The target was a beta-hydroxyacyl-ACP dehydratase from unclassified Spirochaetota.

Target sequence: MREINIDIENLIPHRNSMKLLDEIVEIDDNHCITSATVSPDWPLVEDGYASPIILIELAAQTAGVSFGWHEQRKGKKAKAGRGWLVGIKSAEFLKDKIPLQARIVTMVEERRSDEVYAEIAGTAKLGNETIAEMVLQVFRPENE

Starting nanobody, numbered sequentially along its chain: EVQLVESGGGLVQAGGSLRLSCVASGISLSNDALAWYRQPPGNERDWVATIFDEKTFYADSVKGRFTVSRDNAKNTLYLQMNSLEPEDTATYYCWDIDEMIWGQGTLVTVSS

The predicted pose of the binder on its target:
């Protein structure tokens, strides 16, 4: 079954208020979709709104889920799944403020990669509205 | 009432083609993230294809044979299925990811 019954905390190190993702909606070798609902406990929340910059963190965590999933399917153990956001090639934000309780759907797709470097295309939606598009640069050290 | 209704299923010989439709009412499918899943008899539901922001993704088992598309004017999601194999026998469901709504399913049976 490709439907997800996977604990996100097994795939990324984020915990408590730093773990923004609620659910893995869909994942395969080429893409990952997650959902997250904006909580007052999130970073970058002020006066009932999250900064749209949080959408970069959502995409980064979604890429982390995708990486951790792939490492587990290769039979890698324990230390797999770590990576670093090392750059933002582009980011476009189409919404100035993200309200509390908004459900954000985030999709990431790996466009280019080699053993240690990847470009991740990210798209965030609120309802049927695209609210951000970005390309992130991620360093993924080889773990053995 | 918001509904997704699949149609176009049926019995087809191996090597044949079918086009499935998923028509929405009560919501617009425009710009929604949409997917097709299938449940083979006696098995769990498997992902088939997704359309997200004009990008399409396919499970390896259907890549090159199936095409997902959307017609906004008809508020309809399509799955064109070519070169059908007996292993494609399943109930096919459409799924609106943004609204978290499943359709009722349409049965496809591929005979040898």
């Amino acid at each position: 079954m490709r439907e997800i019954n996977i604990d996100i905390e097994n795939l990324i190190p984020h915990r408590n208020s730093m773990k923004l993702l609620d659910e893995i909606v869909e994942i395969d070798d080429n893409h990952c979709i997650t959902s997250a609902t904006v909580s007052p406990d999130w970073p970058l929340v002020e006066d009932g709104y999250a900064s749209p910059i949080i959408l970069i963190e959502l995409a980064a965590q979604t890429a982390g889920v995708s990486f951790g999933w792939h490492e587990q399917r290769k039979g890698k153990k324990a230390k797999a799944g770590r990576g670093w956001l090392v750059g933002i090639k582009s980011a476009e934000f189409l919404k100035d403020k993200i309200p509390l309780q908004a459900r954000i759907v985030t999709m990431v797709e790996e466009r280019r990669s080699d053993e240690v470097y990847a470009e991740i295309a990210g798209t965030a939606k609120l309802g049927n509205e695209t609210i951000a598009e970005m390309v992130l640069q991620v360093f993924r050290p080889e773990n053995e | 009432e918001v509904q997704l209704v699949e149609s176009g299923g049926g019995l087809v010989q191996a090597g044949g083609s079918l086009r499935l439709s998923c028509v929405a009412s009560g919501i617009s499918l425009s710009n929604d993230a949409l997917a097709w899943y299938r449940q083979p008899p006696g098995n769990e539901r498997d992902w088939v294809a997704t359309i997200f922001d004009e990008k399409t993704f396919y499970a390896d088992s259907v890549k090159g044979r199936f095409t997902v598309s959307r017609d906004n004017a008809k508020n309809t999601l399509y799955l064109q299925m070519n070169s059908l194999e007996p292993e494609d026998t399943a109930t096919y469901y459409c799924w609106d990811i943004d609204e978290m709504i499943w359709g009722q399913g349409t049965l496809v049976t591929v005979s040898s």

All structures were computed rather than measured, and each outcome rests on a model's rating of the predicted interface.

## Variant 1: S30G+T50R

With S30G+T50R, the complex was predicted to form far less readily than with the starting design, which remained the incumbent. Binder Thr50 in CDR2 had hydrogen-bonded to target Glu26, while Ser30 in CDR1 only grazed target Asn128. Arginine might seem a natural partner for glutamate, but it may have been too long for this site. No reliable pose emerged to check that inference.

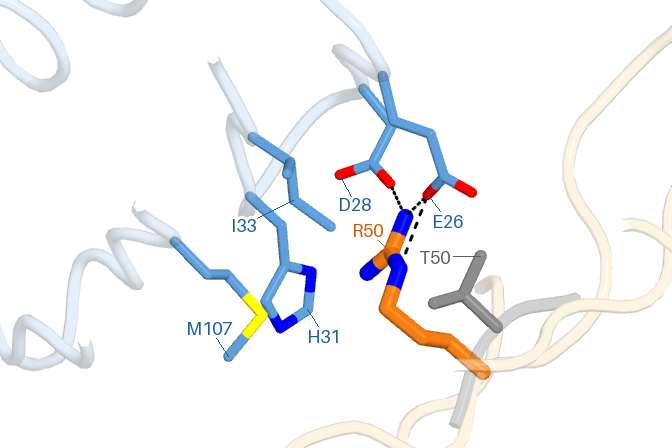
T50R near target Glu26, His31 and Ile33, with the old side chain gray, the new one orange and target residues blue. These views use one predicted model apiece and draw its polar contacts as dashes; the description keeps to bonds found in a majority of the models.

## Variant 2: N31F+F57G

N31F+F57G made the binder far inferior to the incumbent in predicted binding. Binder Phe57 had rested against target His31, Met107 and Glu109, and binder Asn31 had made a backbone hydrogen bond to target Lys125. The nanobody now docked differently, with Phe31 brushing target Arg82 and Gly57 brushing target Val116 and Phe139. Losing the ring at 57 plausibly removed an anchor.

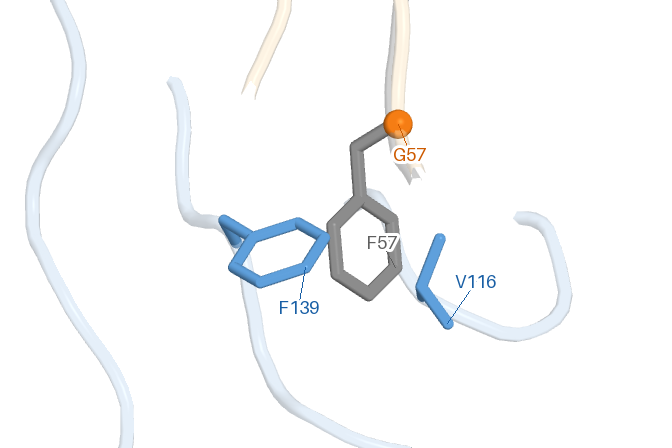
F57G near target Val116 and Phe139, with the old binder laid onto the new pose.

## Variant 3: F57Y+I97Y

F57Y+I97Y showed a large loss in computed affinity. Binder Ile97 in CDR3 had fitted against target Val25 and Ile33, a nonpolar patch suited to an aliphatic side chain. Both mutations added bulk and a hydroxyl at packed positions, so either could explain why the model found no convincing pose.

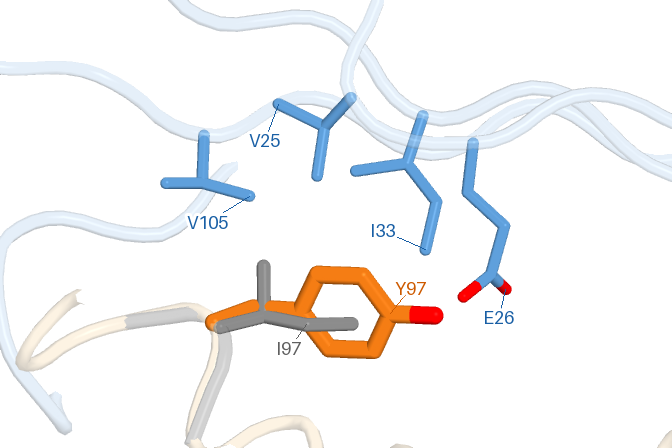
I97Y near target Val25 and Ile33, with the variant laid onto the earlier pose.

## Variant 4: D32E+M100R

The sequence containing D32E+M100R was predicted to bind more tightly and became the incumbent. Binder Arg100 kept methionine's contact with target Arg103 and added a salt bridge to target Glu23, which may have outweighed the nearby like charge. The longer binder Glu32 settled against target Asn128, which aspartate had scarcely reached.

Elsewhere, binder Ser30 gained a backbone hydrogen bond to target Asn128, Ile97 reached target Val105, and Asp98 switched its salt bridge from target Lys125 to Arg103. Neither mutation could be credited alone.

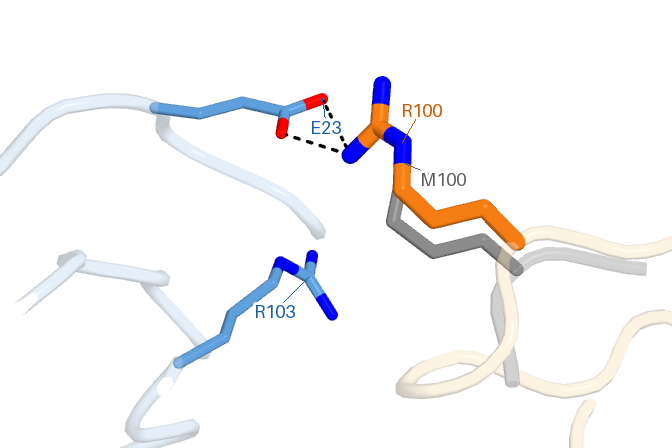
M100R beside target Glu23 and Arg103.

## Variant 5: D53E+R100N

The D53E+R100N variant was expected to bind about as well as the incumbent and was not kept. Binder Glu53 retained a hydrogen bond to target Thr130 but lost aspartate's salt bridge to target Lys125 and lay near the target's like-charged Glu133. Binder Asn100 gave up the bridge to target Glu23. Possibly in compensation, binder Asp98 paired with target Lys125 again and binder Trp95 met target Val25.

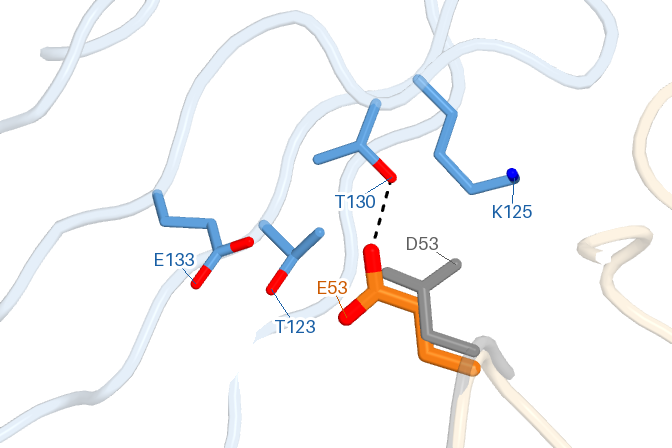
D53E among target Lys125, Thr130 and Glu133.

## Variant 6: T50Y+F57K

With T50Y+F57K applied, predicted binding was greatly reduced. The binder could not be placed reliably. Tyrosine may have crowded target Glu26, and lysine, though complementary in charge to target Glu109, lacked the flat face that Phe57 had offered target His31 and Met107.

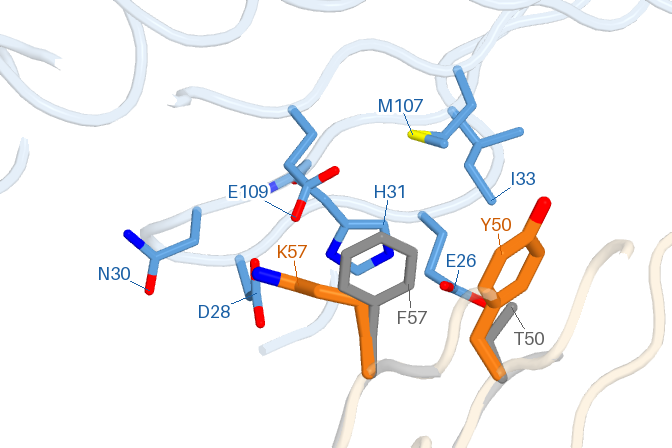
T50Y+F57K laid onto the earlier pose, near target Glu26, His31, Met107 and Glu109.

## Variant 7: T50F+D53G

After T50F+D53G, the modelled complex formed far less readily. Phenylalanine could not supply threonine's hydrogen bond to target Glu26, and glycine had no carboxylate for target Lys125 and Thr130. Either loss may have mattered, but the pose was too uncertain to say which.

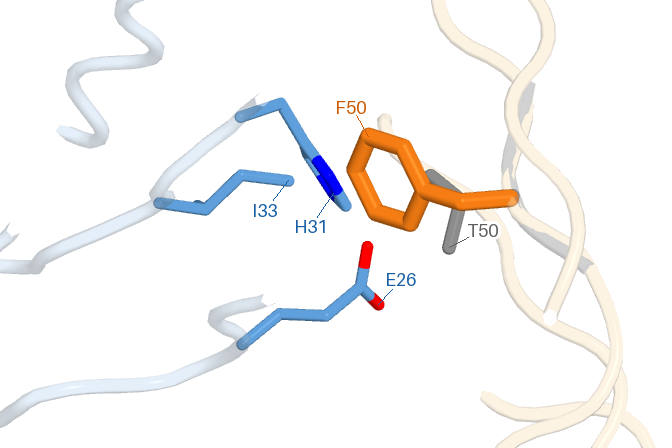
T50F laid onto the earlier pose, near target Glu26, His31 and Ile33.

## Variant 8: T50S+F52Y

In predicted binding, T50S+F52Y left the binder far inferior to the incumbent. Both changes were conservative, yet no dependable pose remained. Binder Phe52 had covered target Ile33, Val105, Met107, Thr123 and Lys125, a largely nonpolar surface where a hydroxyl could be costly to bury. Serine kept threonine's hydroxyl but lacked the methyl group that may have helped it pack.

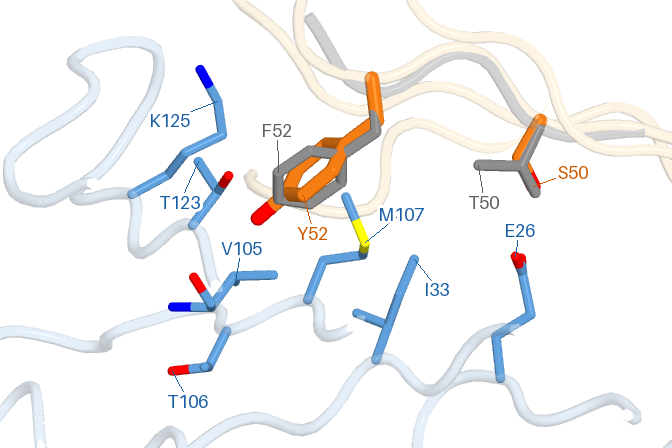
T50S+F52Y laid onto the earlier pose, near target Glu26, Ile33, Val105 and Met107.

## Variant 9: N31T+K55N

N31T+K55N brought a steep drop in computed affinity. Neutral asparagine could not replace binder Lys55 in its salt bridge to target Glu109, and branched threonine at 31 may have disturbed the backbone hydrogen bond to target Lys125. Without a trustworthy pose, both explanations remained tentative.

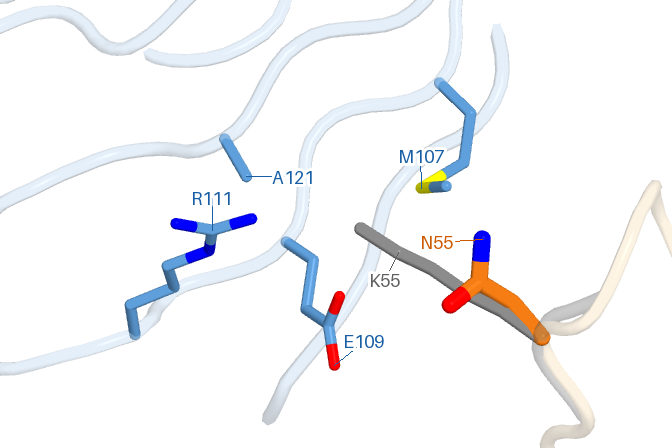
K55N laid onto the earlier pose, near target Glu109 and Arg111.

## Variant 10: E32H+F57S

The sequence containing E32H+F57S was predicted to bind far more loosely. Its position on the target was unresolved. Serine was probably too small and polar to replace Phe57 against target His31 and Met107, although binder Glu32's contact with target Asn128 was also at stake.

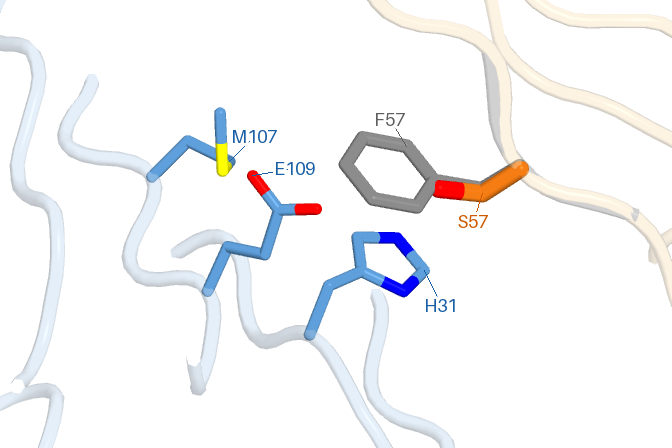
F57S laid onto the earlier pose, near target His31, Met107 and Glu109.

## Variant 11: N31G+F52W

The N31G+F52W variant was expected to bind more avidly than the incumbent and replaced it. Binder Trp52 kept all of phenylalanine's partners and extended to target Thr106, suggesting that the larger ring covered these strands more fully. Binder Gly31 no longer touched target Asn128 but kept the backbone hydrogen bond to target Lys125, which required no side chain. Binder Ile97 lost contact with target Val105. The gain belonged to the pair, since neither mutation was tested alone.

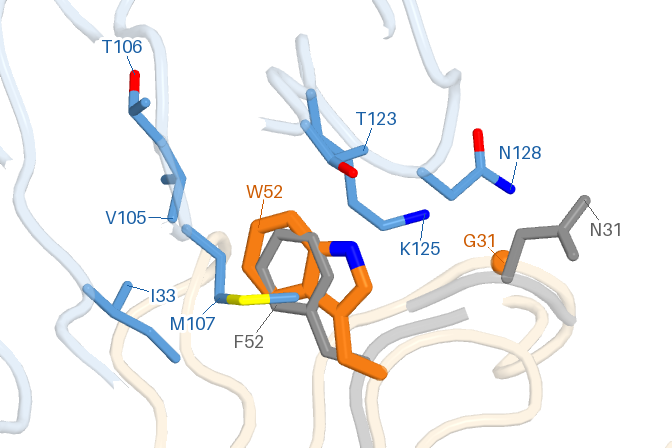
N31G+F52W with target Ile33, Thr106, Met107, Lys125 and Asn128.

## Variant 12: S30K+D98L

With S30K+D98L applied, predicted binding was roughly maintained, and the incumbent stayed. Both positions kept their backbone hydrogen bonds, to target Asn128 and Arg103 respectively. Binder Leu98 traded the salt bridge with target Arg103 for packing against target Val105 and Lys125. Binder Tyr37 gained a hydrogen bond to target Glu26, while Trp52 slipped from target Thr106. These exchanges apparently balanced.

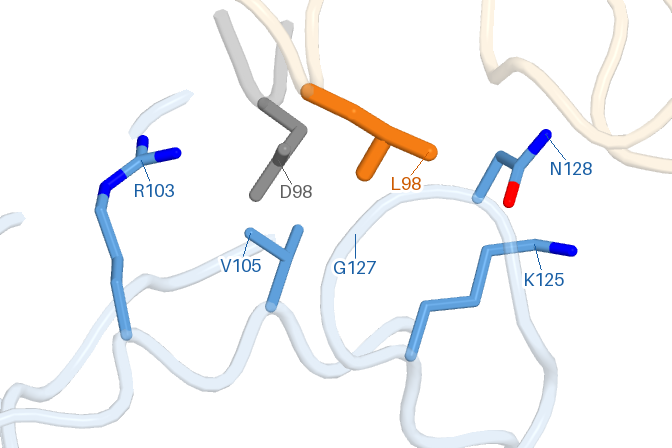
D98L among target Arg103, Val105 and Lys125.

## Variant 13: W52F+D98F

Once the binder underwent W52F+D98F, its complex was predicted to form far less readily. Binder Phe52 fell short of target Thr106, and Phe98 gave up the salt bridge to target Arg103 while spreading over target Val105, Lys125, Gly127 and Asn128. New framework contacts with target Met1 and Arg2 did not rescue it. Variant 12 had tolerated similar losses, so the contacts did not explain the size of this drop.

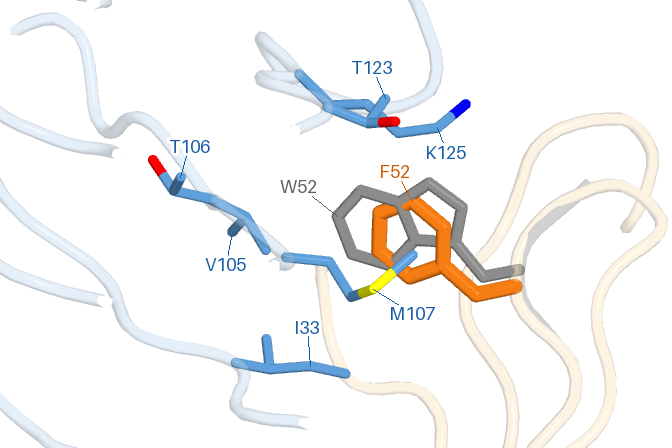
W52F over target Ile33, Val105, Thr106 and Met107.

## Variant 14: G31D+I97L

G31D+I97L rendered the binder far inferior to the incumbent in modelled binding. The contacts offered no clear reason: binder Leu97 still met target Val25 and Ile33, Asp31 added contact with target Asn128, and both kept their backbone hydrogen bonds. Isoleucine's shape, glycine's flexibility or the added charge may have mattered.

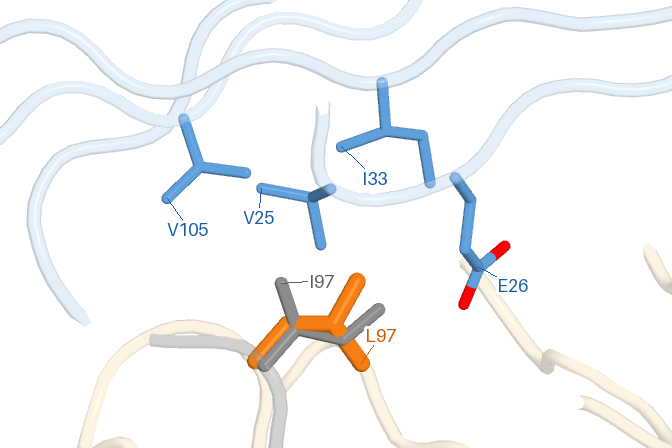
I97L beside target Val25 and Ile33.

## Variant 15: G31F+F57Y

G31F+F57Y gave a large loss in predicted affinity. Binder Tyr57 still lay against target His31 and Met107 and now hydrogen-bonded to target Glu109, while Phe31 kept its backbone bond and reached target Asn128. These seemingly favorable contacts left the loss unexplained.

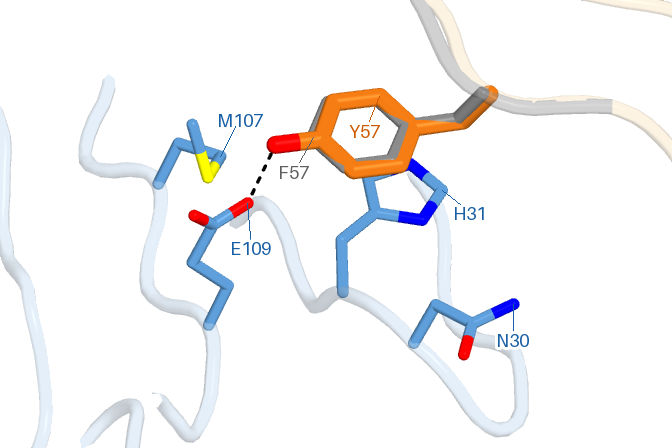
F57Y beside target His31, Met107 and Glu109.

## The resulting design

The best design was variant 11, carrying N31G+D32E+F52W+M100R, and it was predicted to bind far better than the starting nanobody.

Final sequence: EVQLVESGGGLVQAGGSLRLSCVASGISLSGEALAWYRQPPGNERDWVATIWDEKTFYADSVKGRFTVSRDNAKNTLYLQMNSLEPEDTATYYCWDIDERIWGQGTLVTVSS

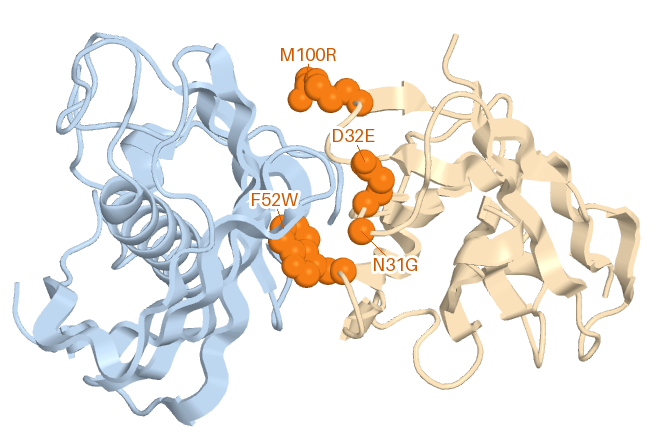
The final complex, with the target pale blue, the binder pale orange and side chains that differ from the start as orange spheres.

The predictions favored a binder that covered the target's strands with nonpolar side chains: Trp52 over target Ile33, Val105 and Met107, Phe57 against target His31 and Met107, and Ile97 on target Val25 and Ile33. Binder Thr50 and framework Trp47 supplied hydrogen bonds to target Glu26, while a small Gly31 and a longer Glu32 met target Lys125 and Asn128, respectively.

Around this core, the favored design paired opposite charges: binder Asp53 with target Lys125, Lys55 with target Glu109, Asp98 with target Arg103, and Arg100 with target Glu23. Binder positions 30, 53, 98 and 100 accepted some substitutions. The predictions argued against replacing binder Thr50, Phe57 or Ile97, even conservatively, and more tentatively against removing Lys55 or placing tyrosine at 52. Every such variant fared far worse, although each carried a second mutation that may have contributed.